Client: The target is DUF3499 domain-containing protein: MQTARLCSRQTCQREATVTLHYSYADSTALIDALSEFREPHAYDLCDEHAARLTAPKGWQVVYKVPVQDTTES

The starting nanobody, numbered sequentially, is: QVQLQESGGGLVQAGGSLRLSCAASGSTSGIKIMGWYRQAPGKQRELLASIDDDGGTIYADSVKDRFTISRDNAKNTVYLQINSLKPEDTAVYYCNSLSFHDLFPEDHYWGQGTQVTVSS

The predicted pose of the binder on its target:
Amino acid sequence: MQTARLCSRQTCQREATVTLHYSYADSTALIDALSEFREPHAYDLCDEHAARLTAPKGWQVVYKVPVQDTTES
Amino acid sequence: QVQLQESGGGLVQAGGSLRLSCAASGSTSGIKIMGWYRQAPGKQRELLASIDDDGGTIYADSVKDRFTISRDNAKNTVYLQINSLKPEDTAVYYCNSLSFHDLFPEDHYWGQGTQVTVSS
Repeated sequence: MQTARLCSRQTCQREATVTLHYSYADSTALIDALSEFREPHAYDLCDEHAARLTAPKGWQVVYKVPVQDTTES
Repeated sequence: QVQLQESGGGLVQAGGSLRLSCAASGSTSGIKIMGWYRQAPGKQRELLASIDDDGGTIYADSVKDRFTISRDNAKNTVYLQINSLKPEDTAVYYCNSLSFHDLFPEDHYWGQGTQVTVSS
């Protein structure tokens, strides 16, 4: 069975469209295109959760790709 | 809602080894990444190693030959094996965790630290 790449947020069943990378060294949550391969400290997200992401205290969110919240039509 | 408790520090002679432990308790199901930092007097806190819930690890170049991070999945505990200790490794060693919450990443948590003192 091949599992679809789903958003990593609890209770979310949407298909993932981007990958979130946590960089401790830079204190950065980086949103980039869905990764082709596994990287340490990386998690897949759907558009909704990527658009609404907030970083931990003292961190920043950087978007390398556009992300749209599609919960509105 | 996550408590981190470090242990395993102490006084050791140069060339010795210690194994530090960081036990997580509380709302631990959301923890994604745990890591170890240290801070020597008068210096900024330094990242040493981090490990994620899939077993991926990242090490600072300054310690990658001497330090090993590992985890015990069943106990939500992360270890830092620190070998070939030098006096310049003297510092307070801190554990940190990063978790997702239901909608957004919310917090990272710190332990209170454990002192490592290396004598020559």

Consultant: All structures and effects on binding here are computed, and none is measured.

Client: What happens with Glu106Ile? This CDR3 glutamate only grazes target Pro56.

Consultant: The mutant ranks about level with the start, which remains the parent sequence. Isoleucine packs against Pro56, but that contact apparently adds little here.

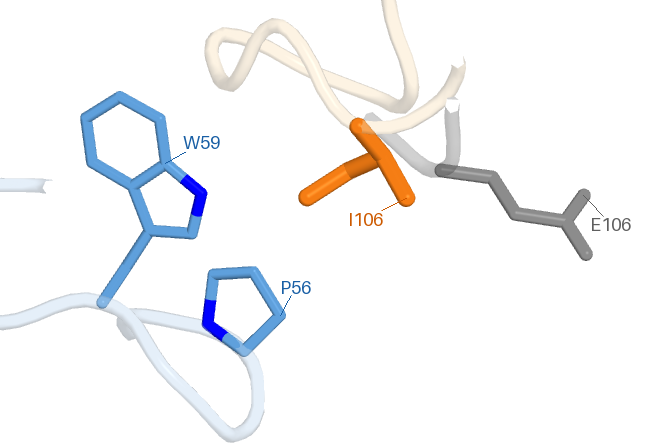
Glu106Ile near target Pro56 and Trp59, with the old side chain gray, the new one orange and target residues blue. Only one of the repeated predictions is pictured each time, with dashes for its possible hydrogen bonds; the text goes by what most predictions agree on, which may be fewer bonds.

Client: What about Ile33Leu, Phe100Asp and Phe104Tyr? In CDR1, Ile33 rests on target Tyr22, Tyr24 and His41. In CDR3, Phe100 lies against target Arg9, Leu20, Tyr22 and Tyr43, and Phe104 against Arg52 and Leu53.

Consultant: Predicted affinity increases, and this becomes the parent sequence. Leu33 keeps the old contacts, adds target Tyr43 and hydrogen-bonds through its backbone to Tyr24. Asp100 forms a salt bridge with target Arg9, while Tyr104 only brushes Thr54. Better aromatic packing and charge pairing may both help.

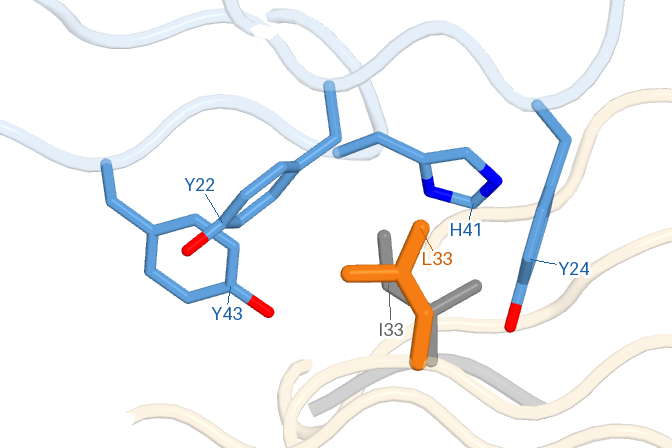
Ile33Leu with target Tyr22, Tyr24, His41 and Tyr43.

Client: And Ser50Ala, Ser97Gly, Leu98Glu and His108Asp? Ser50, in CDR2, touches target Tyr24 and hydrogen-bonds to His41. In CDR3, Ser97 grazes target Tyr24, Leu98 contacts Tyr22, Pro56 and Trp59, and His108 bonds to the Lys57 backbone.

Consultant: This mutant ranks far worse, with no reliable binding pose. Removing the serine hydroxyl and putting a charge among hydrophobic rings are plausible causes, though neither is isolated.

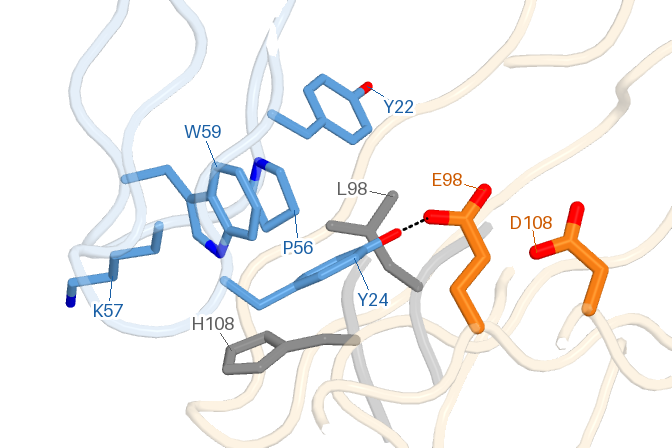
Leu98Glu and His108Asp with target Tyr22, Tyr24, Pro56, Lys57 and Trp59.

Client: How does Gly35Ile fare? That CDR1 glycine makes only glancing contact with target Tyr24.

Consultant: It underperforms badly in silico and cannot be placed with confidence. There is probably too little room for a branched side chain, either beside Tyr24 or within the nanobody's fold.

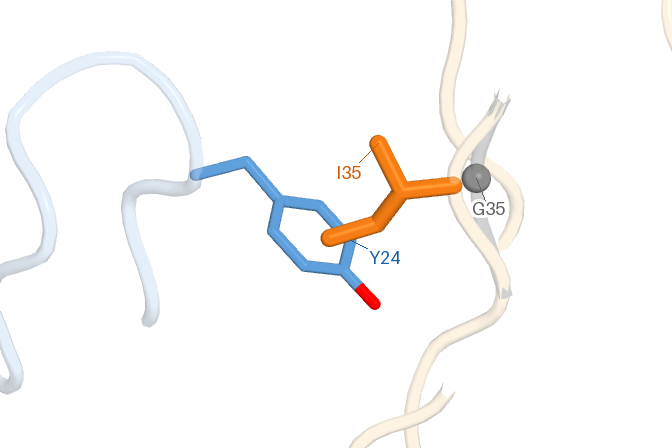
Gly35Ile, laid onto the parent's pose, beside target Tyr24.

Client: Take Asp54Tyr, Leu103Asp, Glu106Ile and His108Glu. Asp54, in CDR2, hardly reaches target Arg38, or Leu103 target Arg52. Glu106 now pairs with target Arg9, bonds to Tyr22 and touches Pro56, and His108 bonds to the Lys57 backbone.

Consultant: Predicted binding is stronger, so all four carry forward. Tyr54 packs on target Arg38 and Tyr43 and hydrogen-bonds to the backbone of Glu39, His41 and Ala42. Ile106 nestles among target Tyr22, Leu53, Ala55 and Pro56, with a backbone bond to Thr54. Glu108 touches target Pro56 and bonds to Trp59, while Asp103 has no stable contact. Glu106Ile alone was neutral in the starting design, so the gain likely depends on the other changes.

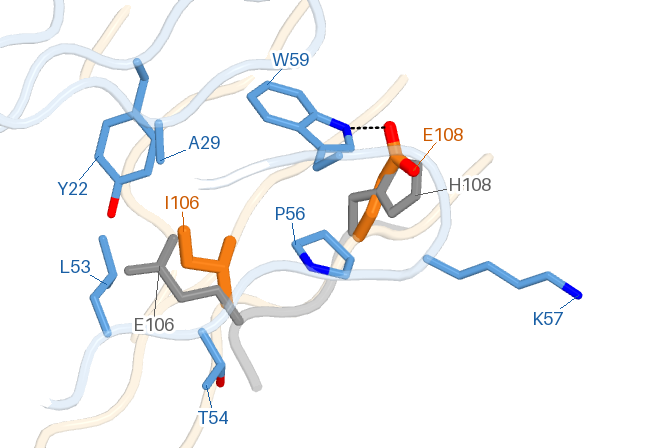
Glu106Ile and His108Glu with target Tyr22, Leu53, Thr54, Pro56 and Trp59.

Client: What of Asp52Ser, Tyr54Gln, Asn96Thr and Leu98Val? Asp52 hydrogen-bonds to the side chain and backbone of target His41, and Tyr54 has the contacts just described. Asn96 bonds to target Tyr24, and Leu98 sits against Tyr24 and Trp59.

Consultant: The ranking is much worse, and no trustworthy pose emerges. The replacements are smaller or differently shaped, so they may fall short of several partners at once.

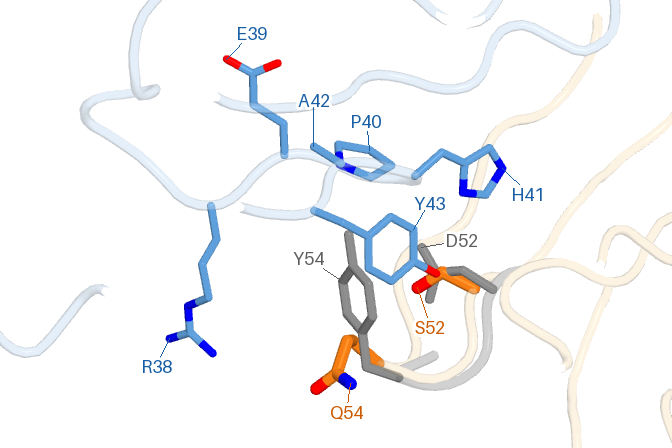
Tyr54Gln and Asp52Ser with the target stretch from Arg38 to Tyr43.

Client: How about Ile58Phe, Ser97Gly and Leu98Asn? Ile58, in CDR2, covers target Pro40 and His41. Ser97 skims target Tyr24, and Leu98 contacts Tyr24 and Trp59.

Consultant: Predicted affinity decreases sharply, and the pose is uncertain. Polar asparagine may suit those rings poorly, but a bulkier residue 58 or a more flexible residue 97 could also be responsible.

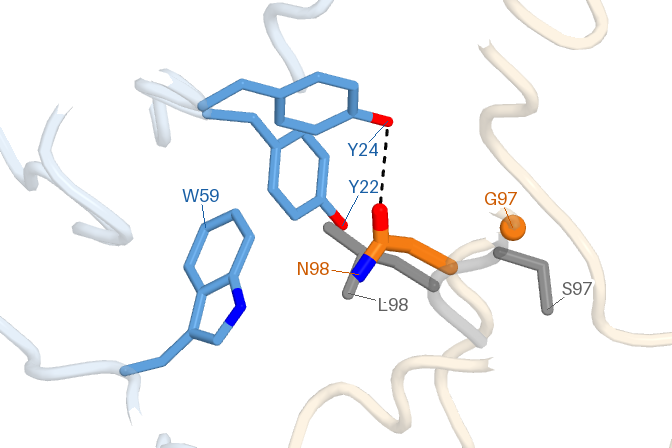
Leu98Asn and Ser97Gly with target Tyr22, Tyr24 and Trp59.

Client: Suppose four positions revert, through Leu33Ile, Tyr54Asp, Asp100Phe and Ile106Glu. Leu33 lies among the target's rings, Tyr54 spans target Arg38 to Tyr43, Asp100 binds Arg9 and Tyr22, and Ile106 contacts Tyr22 and Leu53 through Pro56.

Consultant: That mutant ranks worse than the parent sequence. Ile33 touches the same rings, and Phe100 regains its original packing. Asp54 and Glu106 form salt bridges with target Arg38 and Arg9, respectively, but Tyr54's backbone partners are lost, as is Ile106's packing on Ala55 and Pro56. The salt bridges seem not to compensate.

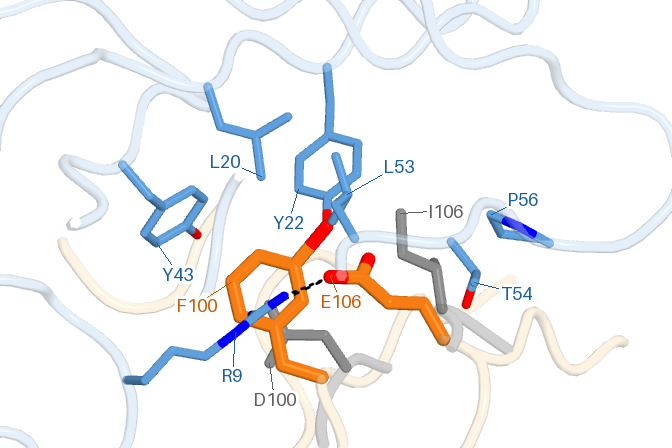
Ile106Glu and Asp100Phe with target Arg9, Leu20, Tyr22, Tyr43, Leu53 and Pro56.

Client: What does Pro105Arg do? This CDR3 proline leans on target Thr54.

Consultant: It outperforms the parent sequence in silico and replaces it. Arginine itself scarcely meets Thr54, but its neighbors shift. Asp103 gains a backbone bond to target Arg9 and touches His49, and Leu98 regains Tyr22. Meanwhile Asp100 loses target Tyr22 and Ile106 loses Ala55. Removing proline's backbone constraint may let the loop settle better.

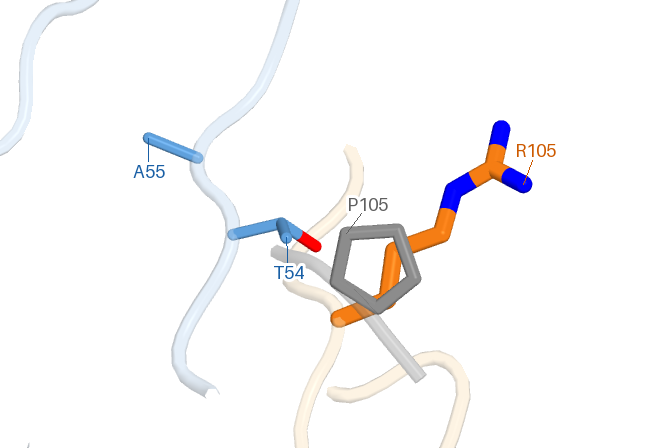
Pro105Arg near target Thr54 and Ala55.

Client: Consider Leu33Gln, Gly35Asn, Ser50Asp and Arg105Tyr. Leu33 packs on target Tyr22, Tyr24, His41 and Tyr43, and Ser50 touches Tyr24 and bonds to His41. Gly35 and Arg105 just skim target Tyr24 and Thr54, respectively.

Consultant: Predicted binding is far weaker, with no dependable pose. Polar groups may be crowding the aromatic patch. As with isoleucine, asparagine may be too large for position 35, though here it comes with other substitutions.

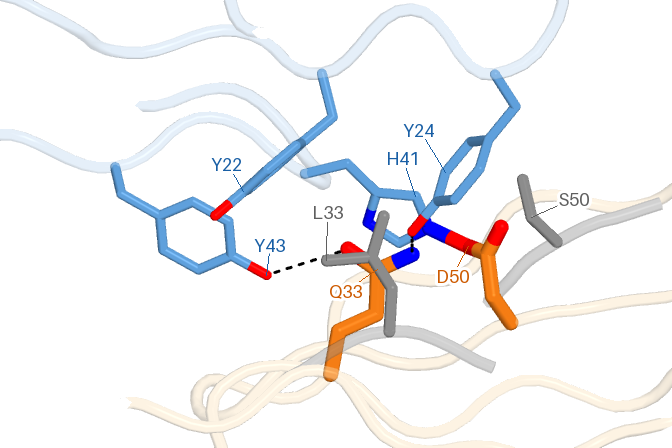
Leu33Gln and Ser50Asp with target Tyr22, Tyr24, His41 and Tyr43.

Client: And Lys32Arg, Ile51Val and Arg105Lys? Lys32, in CDR1, lies against target Tyr43 and bonds to it through its backbone. Ile51 is marginally in touch with target His41, as Arg105 is with Thr54.

Consultant: This one ranks better and becomes the parent sequence. Arg32 and Val51 repeat their predecessors' contacts. The backbones of Lys105, Asp100 and Asp102 now hydrogen-bond to target Arg9, although Asp100 loses its salt bridge and Asp103 its packing on His49. The loop may cradle Arg9 better, but no single substitution can be credited.

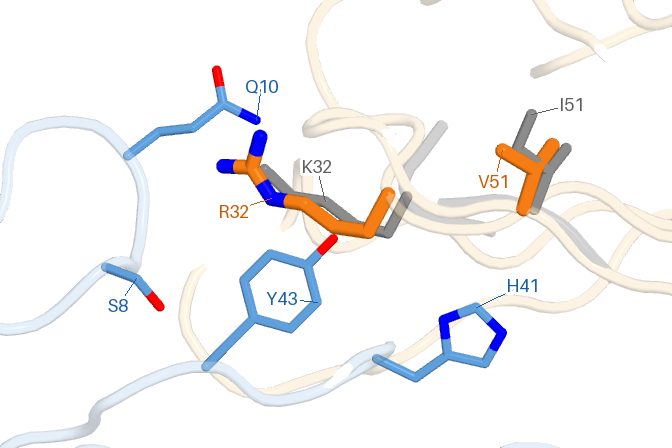
Lys32Arg and Ile51Val with target Ser8, Gln10, His41 and Tyr43.

Client: What follows from Ser29Tyr, Gly30Ser and Asp53Met? The two CDR1 residues graze target Gln10, while Asp53 packs against and hydrogen-bonds to target Tyr43.

Consultant: Predicted affinity decreases. Tyr29 still only grazes Gln10, Ser30 has no lasting contact, and Met53 holds Tyr43 by packing and a backbone bond. Neighboring Tyr54 loses its bonds to the target backbone, which may explain the decline.

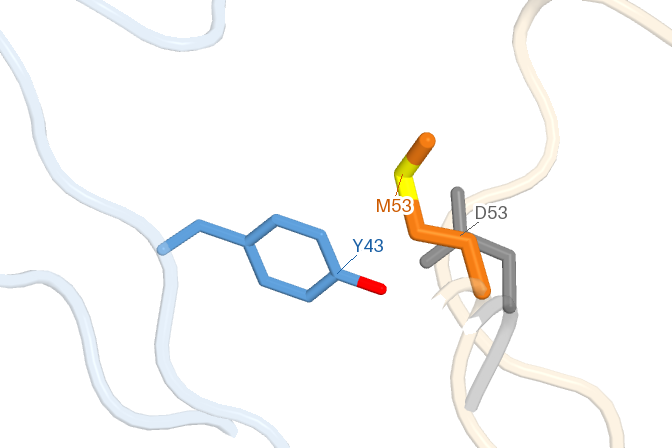
Asp53Met beside target Tyr43.

Client: What about His101Asp? This CDR3 histidine has only a faint contact with target Gln10.

Consultant: The ranking is essentially unchanged, so the parent sequence stays. Aspartate engages Gln10 just as little, suggesting that neither side chain contributes much.

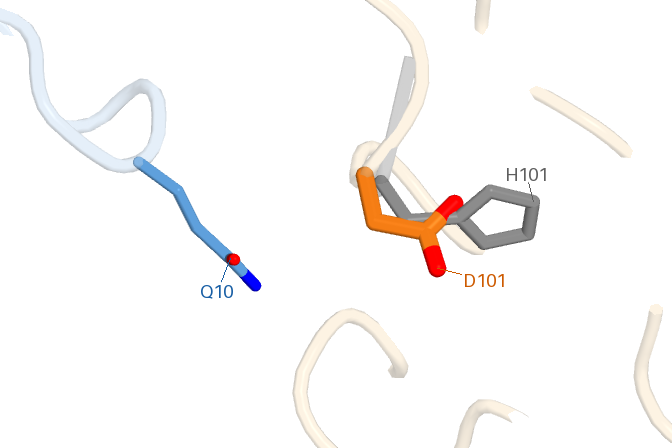
His101Asp near target Gln10.

Client: How do Gly30Thr, Asp52Asn, Asp100Glu and Ile106Leu compare? Gly30 skims target Gln10, Asp52 bonds to the His41 side chain and backbone, and Asp100 bonds to Arg9 and Gln10. Ile106 packs on target Tyr22, Leu53 and Pro56 and bonds to Thr54.

Consultant: Together they underperform by a wide margin in silico. Thr30 makes no steady contact, and Asn52 loses the bond to the His41 backbone. Leu106 trades Leu53 and Pro56 for Ala55. Glu100 forms a salt bridge with Arg9 and bonds to Tyr22, but the backbones of Asp102 and Asp103 release Arg9. These conservative changes appear to upset a precise fit.

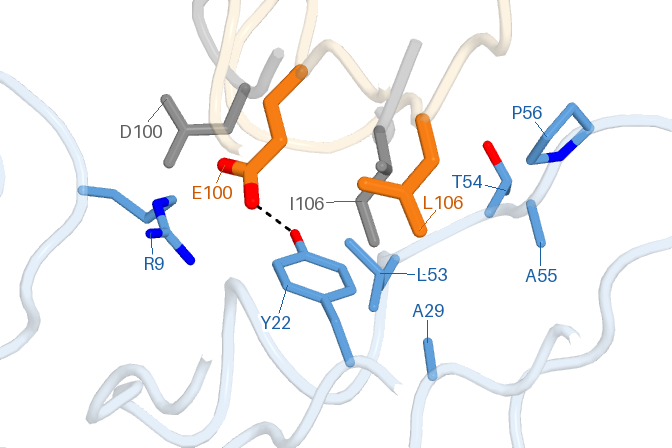
Ile106Leu and Asp100Glu with target Arg9, Tyr22, Leu53, Ala55 and Pro56.

Client: And Ser50His, Asp53Gln, Thr57Asp and Ile58Val, all in CDR2? Ser50 touches target Tyr24 and bonds to His41, and Asp53 bonds to Tyr43. Ile58 covers target Pro40 and His41, which Thr57 only brushes.

Consultant: They rank far worse. His50 keeps the packing but loses the hydrogen bond, and Val58 no longer reaches Pro40. Gln53 retains Tyr43, and Asp57 stays peripheral. Tyr54 also loses its bonds to target Glu39 and His41, so the hold on this target loop probably loosens.

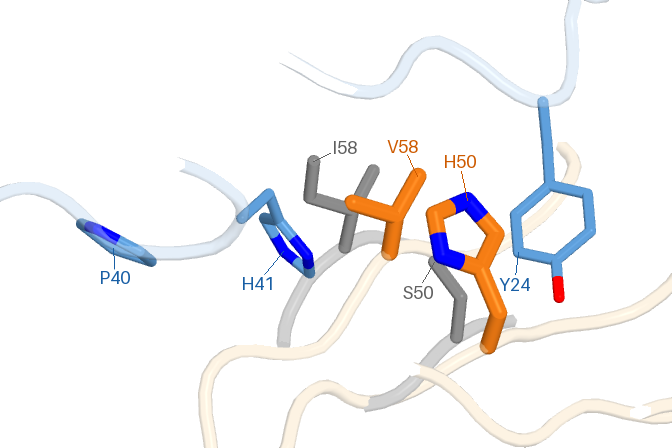
Ser50His and Ile58Val with target Tyr24, Pro40 and His41.

Client: What happens with Leu33Ser, Ile58Val and Glu108Gln? Leu33 contacts target Tyr22, Tyr24, His41 and Tyr43, and Ile58 contacts Pro40 and His41. Glu108 touches target Pro56 and bonds to Trp59.

Consultant: Predicted binding is much weaker. Ser33 bonds to His41 but packs only on Tyr24, and Val58 again misses Pro40, while Gln108 keeps glutamate's contacts. Asp52 and Tyr54 each lose a bond to target His41. Shrinking the two hydrophobic residues likely leaves the site underfilled.

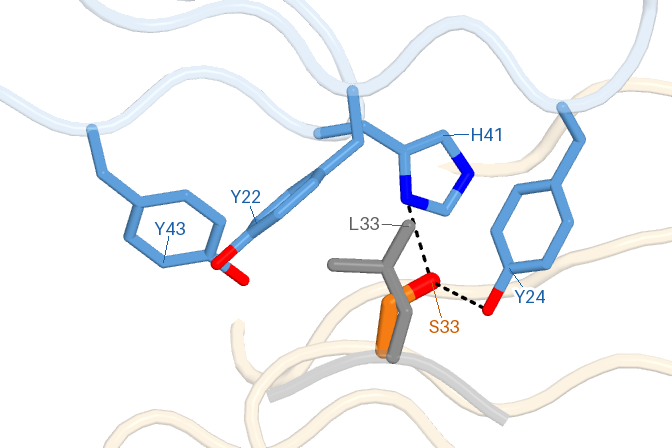
Leu33Ser with target Tyr22, Tyr24, His41 and Tyr43.

Client: Which design is best overall?

Consultant: The parent sequence formed by adding Lys32Arg, Ile51Val and Arg105Lys ranks far better than the start and has a confidently predicted interface: QVQLQESGGGLVQAGGSLRLSCAASGSTSGIRLMGWYRQAPGKQRELLASVDDYGGTIYADSVKDRFTISRDNAKNTVYLQINSLKPEDTAVYYCNSLSDHDDYKIDEYWGQGTQVTVSS

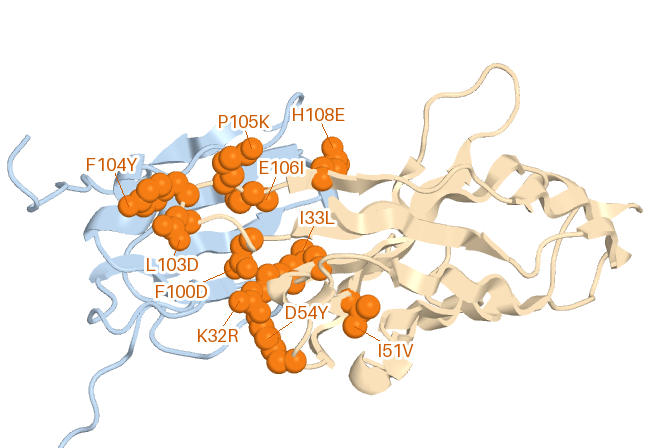
The final complex, with the target pale blue, the binder pale orange and side chains that differ from the start as orange spheres.

Client: So what does this target want from a binder?

Consultant: The predictions favor hydrophobic side chains against its rings: Leu33 among target Tyr22, Tyr24, His41 and Tyr43, Leu98 against Tyr22, Tyr24 and Trp59, Ile58 over Pro40, and Ile106 by Leu53 and Pro56. They also favor well-placed hydrogen bonds, from Ser50 and Asp52 to target His41, Tyr54 to the adjoining backbone, Asp53 to Tyr43, Asn96 to Tyr24 and Glu108 to Trp59. In the final model, the CDR3 backbone wraps target Arg9, with lysine replacing proline at binder position 105, and Tyr104 bonds to target Glu48 and Arg52.

The predictions argue against bulk at binder position 35, smaller or polar residues at 33 and 98, shortening Ile58, and trading packing or backbone bonds for salt bridges. Of those cautions, only the first rests on a substitution made alone.